The target was a HIT family hydrolase, a diadenosine tetraphosphate hydrolase from Corynebacterium. Its site for the binder combined a hydrophobic patch near the N-terminus with several loops bearing acidic residues.

Target sequence: MSSVFTKIINGELPARFVYRDEKCVAFLSIEPLRYGHTLVVPVEEVDKWTDLDPETWAHLNAIALEIGGAINTAFDTPRTGYIIAGFDVPHTHIHLFPAEKMEDYDFAKAFDADATDPAAMDEAAARIRQHLGTDEEGKRN

Starting minibinder, 75 residues: GKTLAEYQFEYLERLFRHNGRDALKEKKKDYPEARLEVKGDAKKGEASYTVFLPIDPKSKEGEILASLTVTLLHN

The predicted pose of the binder on its target:
């Protein structure tokens, strides 16, 4: 069985990628808490992050650190939020998002999937890629 | 509660609304009556979206611009 995130990784479903290597990808959330909300996802399809191989976990967090720094700079917010939840897609994903205050950590206040502005989504992805030095496929230049 | 397949089907519907709306907004610049249809069947694990360009501005019928159907394997 193949998760929705595996289909995104394989190019069967669309996403705005900001990072990609052999072990993981990162792409924008379709239901952002704030524009720039990014998901870091292992290529290996493991439901619970507590079941990840330790080397995979370490790599995910090394990439999350780099992306978190890029988000902080690109959106000029006091913090980058970091959440693992995992109740919607059974494929480990780390939520990284620009955070101004505690209220930004409330998933009930996220944009609905059809409420985002496509131009703002494109711009958010482009800003993150610029700070990471990645292309539109998420690969390093 | 919901099964894993039902959760993923709901995510697929939101994904299609997200990406279909993007395509729809772009197409509405030239075709203001363009519309999006999203439908699916959680038990079959299928979801699709279609963007219509109306042949007649007064009609809901139109040329199909894009259609995608995704099937999740059922366990």
């Amino acid at each position: 069985m193949s998760s929705v995130f595996t289909k995104i990784i394989n190019g069967e479903l669309p996403a705005r990628f900001v990072y990609r290597d052999e072990k993981c990808v990162a792409f924008l959330s379709i239901e952002p808490l704030r524009y720039g909300h990014t998901l870091v996802v292992p290529v290996e399809e493991v439901d619970k992050w507590t079941d990840l191989d330790p080397e995979t976990w370490a790599h995910l967090n090394a990439i999350a650190l780099e992306i978190g720094g890029a988000i902080n700079t690109a959106f000029d917010t006091p913090r980058t939020g970091y959440i693992i939840a995992g109740f919607d897609v059974p494929h480990t994903h780390i939520h990284l998002f620009p955070a101004e205050k505690m209220e930004d950590y409330d998933f009930a206040k996220a944009f609905d999937a059809d409420a985002t502005d496509p131009a703002a989504m494109d711009e958010a992805a482009a800003r993150i890629r610029q700070h990471l030095g990645t292309d539109e496929e998420g690969k390093r230049n | 509660g919901k099964t894993l397949a039902e959760y993923q089907f709901e995510y697929l519907e939101r994904l299609f609304r997200h990406n279909g709306r993007d395509a729809l907004k772009e197409k509405k610049k030239d075709y203001p009556e363009a519309r999006l249809e999203v439908k699916g069947d959680a038990k079959k694990g299928e979801a699709s979206y279609t963007v219509f360009l109306p042949i007649d501005p007064k009609s809901k019928e139109g040329e199909i611009l894009a259609s995608l159907t995704v099937t999740l394997l059922h366990n």

All structures and effects on binding described here were computational predictions, not experimental measurements. Each variant was built on and compared with the reference, the best design up to that point. All mutations were in the binder.

## Variant 1: L15D/R17M

In the binder's first helix, L15 rested against target L13 and I30, while R17 grazed target D114. The calculation strongly disfavored this pair of mutations and found no reliable binding arrangement. Placing a carboxylate in a hydrophobic patch was the likelier cause, although neither mutation was tested alone.

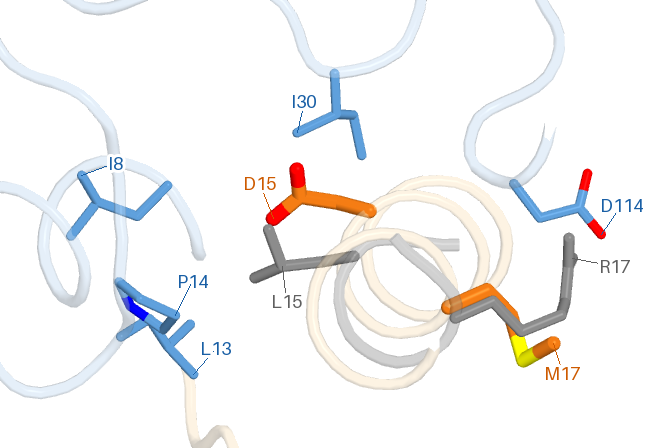
L15D/R17M overlaid on the reference pose near target L13, I30 and D114, with old side chains gray, new ones orange and target residues blue. Dashes in these pictures mark polar contacts in a single prediction; only those that persist from model to model count as bonds in the text.

## Variant 2: R14H/N75G

R14 formed a salt bridge with target E31, and N75 lightly touched target M1. The predicted loss was large, leaving the binder's placement uncertain. Histidine, shorter and mostly neutral, probably could not sustain the bridge.

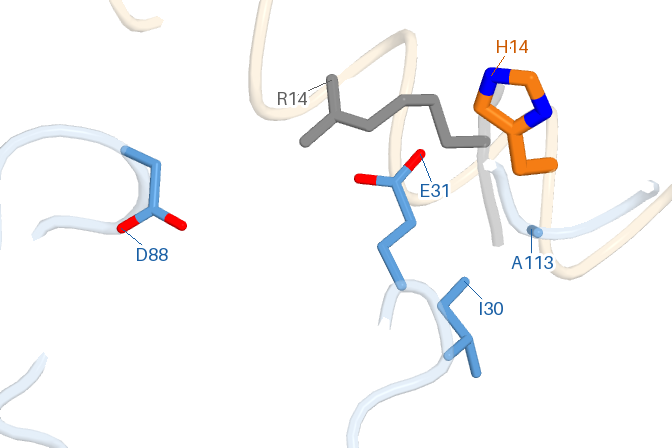
R14H beside target I30, E31, D88 and A113.

## Variant 3: K25V/H74D

K25 lay against target P118, whereas H74 had no stable partner. This variant brought a large predicted gain and became the reference. V25 kept the proline contact, and D74 brushed target M1, S2 and K7. Binder Q8 gained a backbone hydrogen bond with target D88, while binder L4 loosened from target P90. Valine may have suited the nonpolar proline ring, and aspartate the nearby lysine.

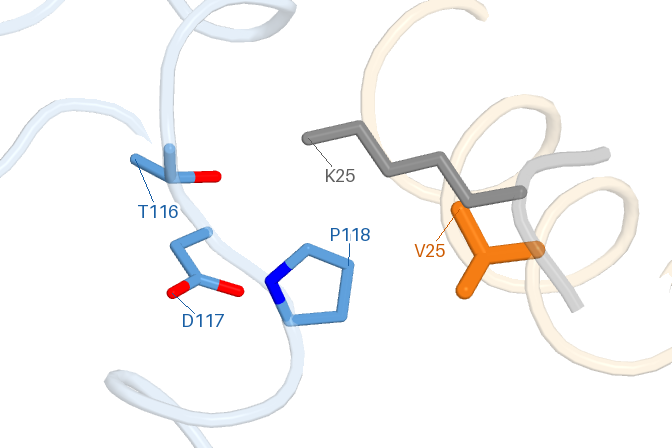
K25V with target T116, D117 and P118.

## Variant 4: L4F/Y11K/L12E

Y11 nestled among target V4, F5, I30 and V89. L12 also met target V4, and L4 only skimmed the surface. The variant badly underperformed in silico and gave no dependable complex, plausibly because two charges had replaced hydrophobic contacts.

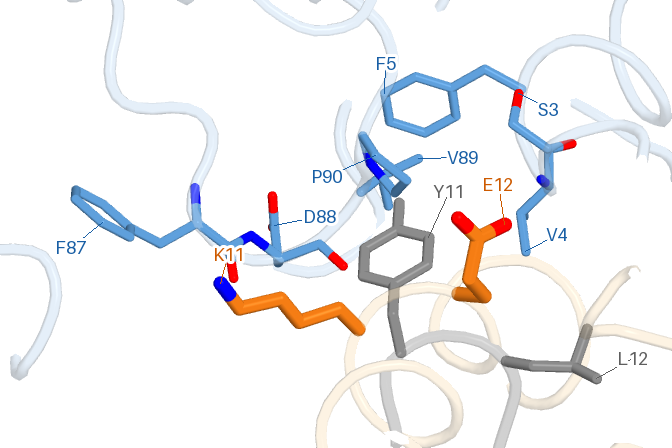
Y11K/L12E overlaid on the reference pose near target V4, F5 and V89.

## Variant 5: R21Y/L68K/D74L

R21 hydrogen-bonded to the backbone of target D114 and T116, while L68 and D74 made only glancing contacts. The combination was predicted to be very damaging, and the binder could not be placed with confidence. Losing arginine's hydrogen-bond donors was one possible explanation.

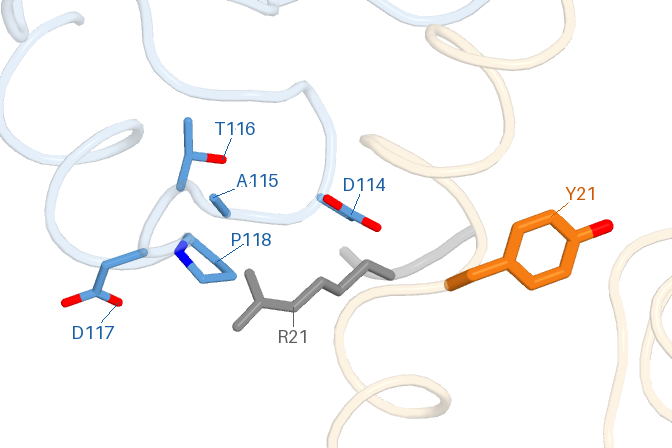
R21Y alongside target residues D114 to P118.

## Variant 6: L15V/N19T

L15 contacted target L13 and I30, and N19 contacted target P14. The calculation favored the variant, which was carried forward. Both new residues kept those partners, while binder Y11 gained contact with target D88, and binder L73 with target M1. Compact side chains may have let the helix settle more closely.

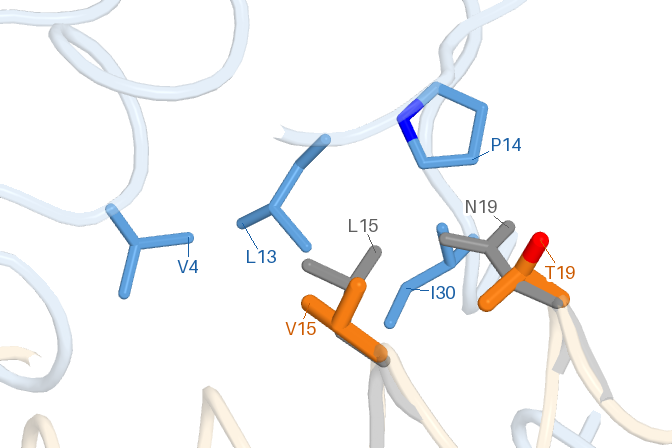
L15V/N19T facing target V4, L13, P14 and I30.

## Variant 7: L12V/L72A/L73F

L12 touched target V4, L72 covered target M1, V4 and K7, and L73 met target M1. A large predicted loss followed. V12 scarcely reached the target, A72 and F73 had no lasting contact, and several interactions with target D88 disappeared. Shortening two leucines probably left target V4 poorly covered.

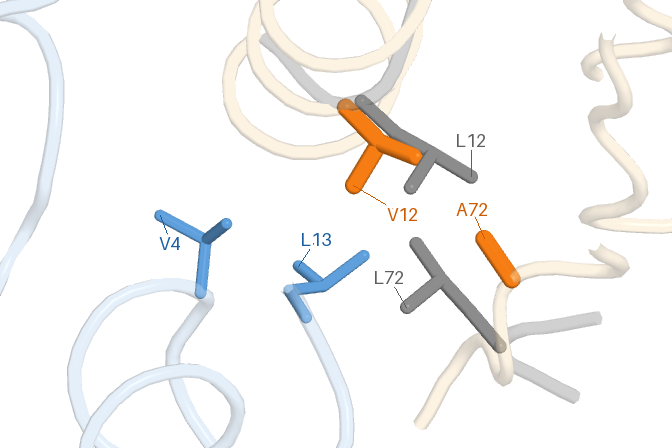
L12V/L72A near target V4 and L13, with the old binder overlaid on the new pose.

## Variant 8: Q8W/Y11I

Q8 sat against target S3, V4 and P90 and hydrogen-bonded to the target backbone at V4 and D88. Y11 occupied the adjoining hydrophobic patch. Replacing both was heavily disfavored by the calculation, with no trustworthy pose. Tryptophan may have been too bulky, and isoleucine too short to replace the ring.

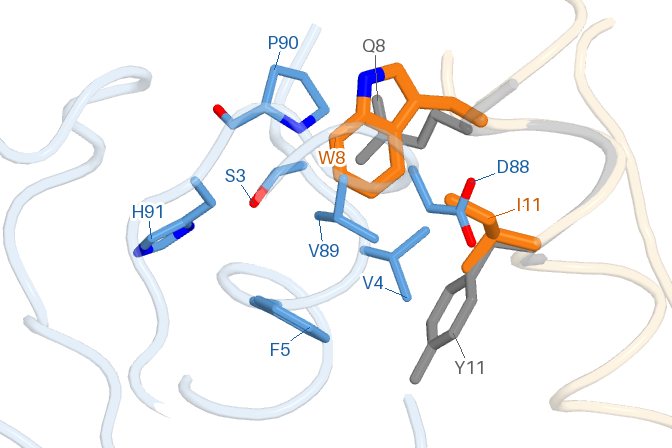
Q8W/Y11I overlaid on the reference pose near target V4, F5, D88 and P90.

## Variant 9: V15W/D74L

V15 leaned on target L13 and I30, and D74 grazed target M1. This variant underperformed in silico. W15 additionally reached target I8, A15 and F27 and bonded to the backbone of target P14, but binder L72 and L73 lost their hold on target M1. Extra local contacts apparently came at a cost elsewhere.

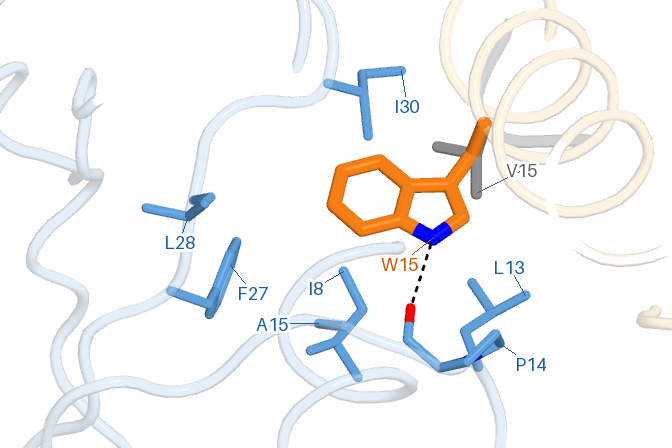
V15W among target I8, L13, P14, A15, F27 and I30.

## Variant 10: R17A/R21K

R17 brushed target D114, while R21 bonded to the backbone of target D114 and T116. The result was a steep predicted loss. A17 made no steady contact, and K21 formed a salt bridge with target D114. The binder shifted, separating its Q8 from target S3 and V4. Positive charge alone seemed unable to replace arginine's backbone bonds.

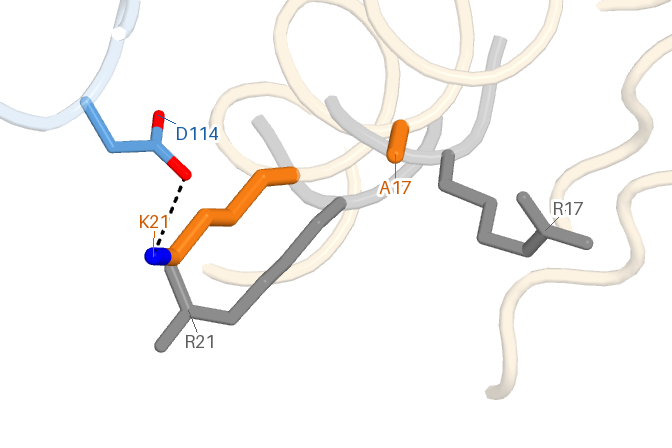
R17A/R21K near target D114, with the old binder overlaid on the new pose.

## Variant 11: L72R/L73V

Both loop leucines contacted target M1, and L72 also met target V4 and K7. The mutations were predicted to be damaging. R72 only skimmed target M1, and V73 target K7, suggesting that the leucines had supplied useful nonpolar packing.

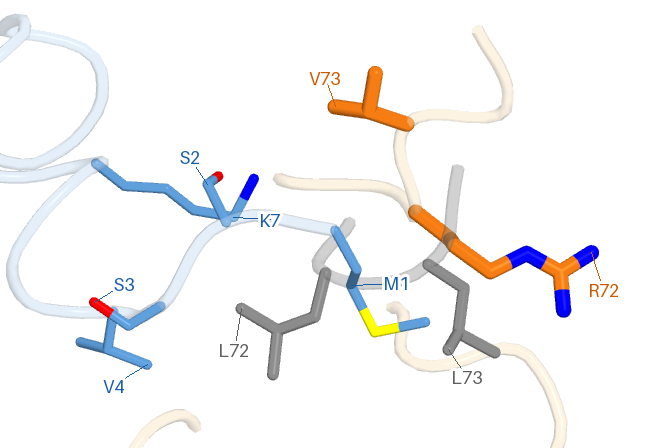
L72R/L73V beside target M1, V4 and K7.

## Variant 12: Y7R/D22N

Y7 rested on target D88, while D22 formed a salt bridge with target R16 and touched target P118. In silico, the variant fell far short of the reference. Both new residues made only faint contacts, and binder H18 lost its hydrogen bond to target T116. Removing the salt bridge may have loosened that end of the helix.

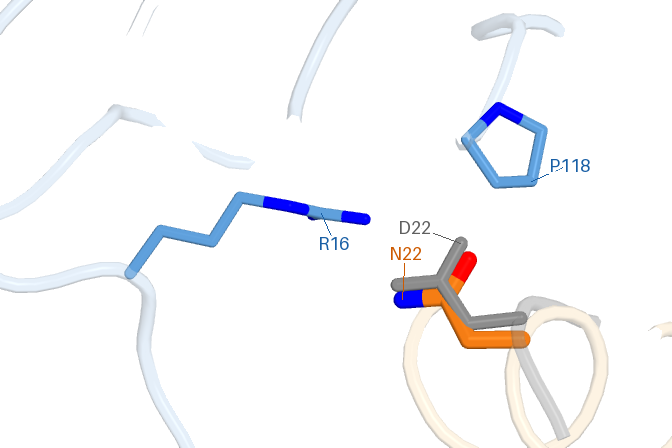
D22N with target R16 and P118.

## Variant 13: R21E/L68E/L73Q

R21 held the backbone of target D114 and T116, L68 skirted target E12 to P14, and L73 touched target M1. The calculation strongly disfavored the set. Q73 kept its contact, but E21 and E68 merely grazed target D114 and E12, respectively. Lost hydrogen bonds and repulsion between acids probably both contributed.

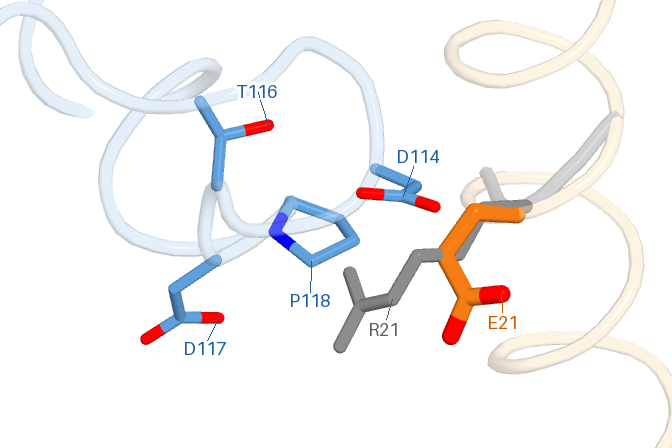
R21E near target D114, T116, D117 and P118.

## Variant 14: T19A/T71S

T19 pressed against target P14, and T71 bonded through its backbone to target K7. The predicted loss was large. S71 preserved that bond, whereas A19 hardly reached the proline, pointing tentatively to lost packing at binder position 19.

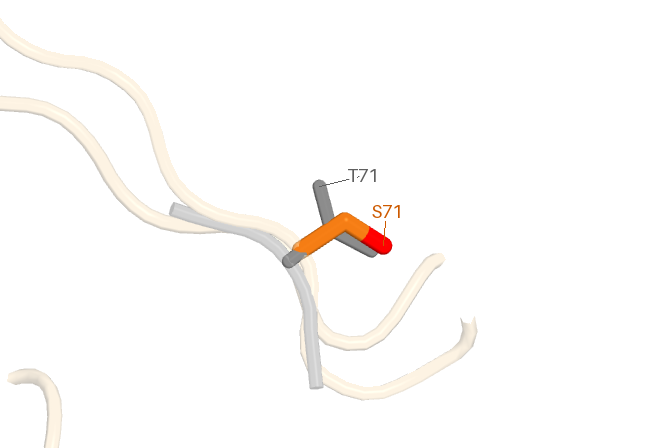
T71S, with no target residue close enough to be drawn.

## Variant 15: Y7R/G45M/T71S

Y7 lay on target D88, G45 had no stable contact, and the T71 backbone bonded to target K7. The trio of mutations was predicted to be advantageous, and the variant became the reference. R7 formed a salt bridge with target D88 and a hydrogen bond to the backbone of target F87. M45 reached target M1, S71 kept its bond, and binder L72 and D74 gained backbone hydrogen bonds to target S2 and K7, respectively.

No single mutation could be credited. However, the reappearance of Y7R and T71S made D22N and T19A the likelier liabilities in variants 12 and 14.

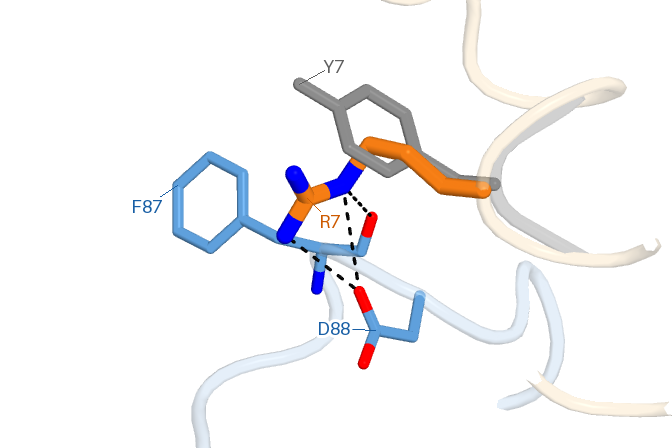
Y7R beside target F87 and D88.

## Variant 16: R14K/V15F/V70M

R14 bridged target E31 and D88, V15 met target L13 and I30, and V70 touched target K7 and L13. The variant underperformed by a wide margin in silico. K14 bridged only to target E31, F15 added target I8 and P14, and M70 kept the same partners. The pose moved, costing binder Q8 and H18 some contacts. As with tryptophan, a bulky ring at position 15 may have disturbed the wider fit.

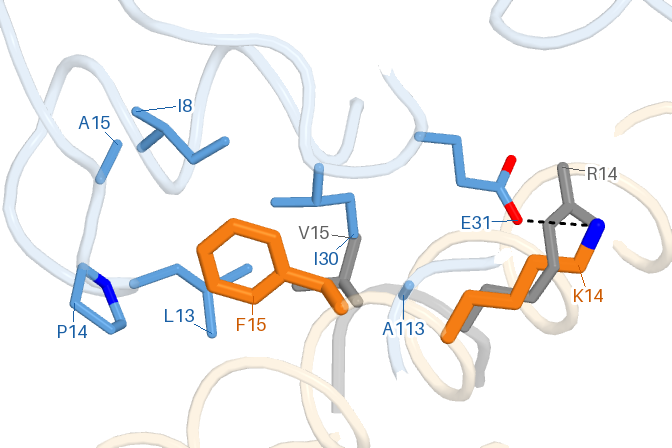
R14K/V15F near target I8, L13, P14, I30 and E31.

## The best design and its lessons

Variant 15 was the best overall, far outperforming the start in silico. It carried Y7R/L15V/N19T/K25V/G45M/T71S/H74D, and its interface was modelled with confidence.

Final sequence: GKTLAERQFEYLERVFRHTGRDALVEKKKDYPEARLEVKGDAKKMEASYTVFLPIDPKSKEGEILASLTVSLLDN

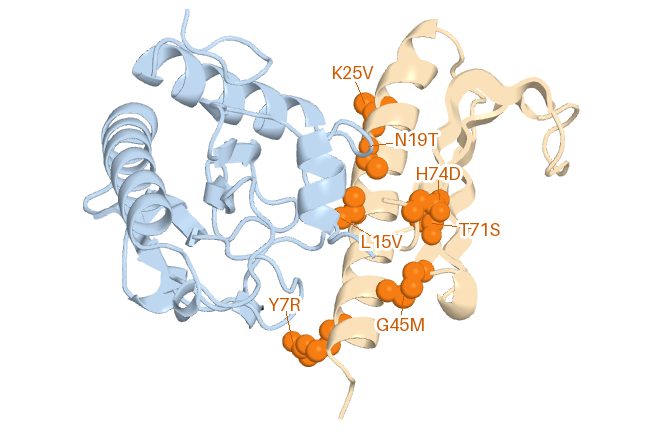
The final complex, with the target pale blue, the binder pale orange and side chains differing from the start as orange spheres.

The predictions favored an interface carried mainly by the binder's first helix. Its nonpolar center placed aromatic Y11, aliphatic L12 and compact V15 across target V4, F5, L13 and I30, while small branched T19 and V25 met target P14 and P118. Beyond the helix, binder M45, V70, L72 and L73 supplied hydrophobic cover for the target's N-terminal region.

Around that center, the predictions favored matched polar groups: binder R7 and R14 facing the acidic target residues D88 and E31, binder D22 facing target R16, and binder Q8, H18 and R21 hydrogen-bonding to the target backbone. Because mutations came in groups, individual preferences remained inferences. The calculation generally disfavored variants that put charge in the hydrophobic patch, placed a large ring at binder position 15, trimmed its positions 12, 19 or 72 too far, or replaced its R14, R21 or D22.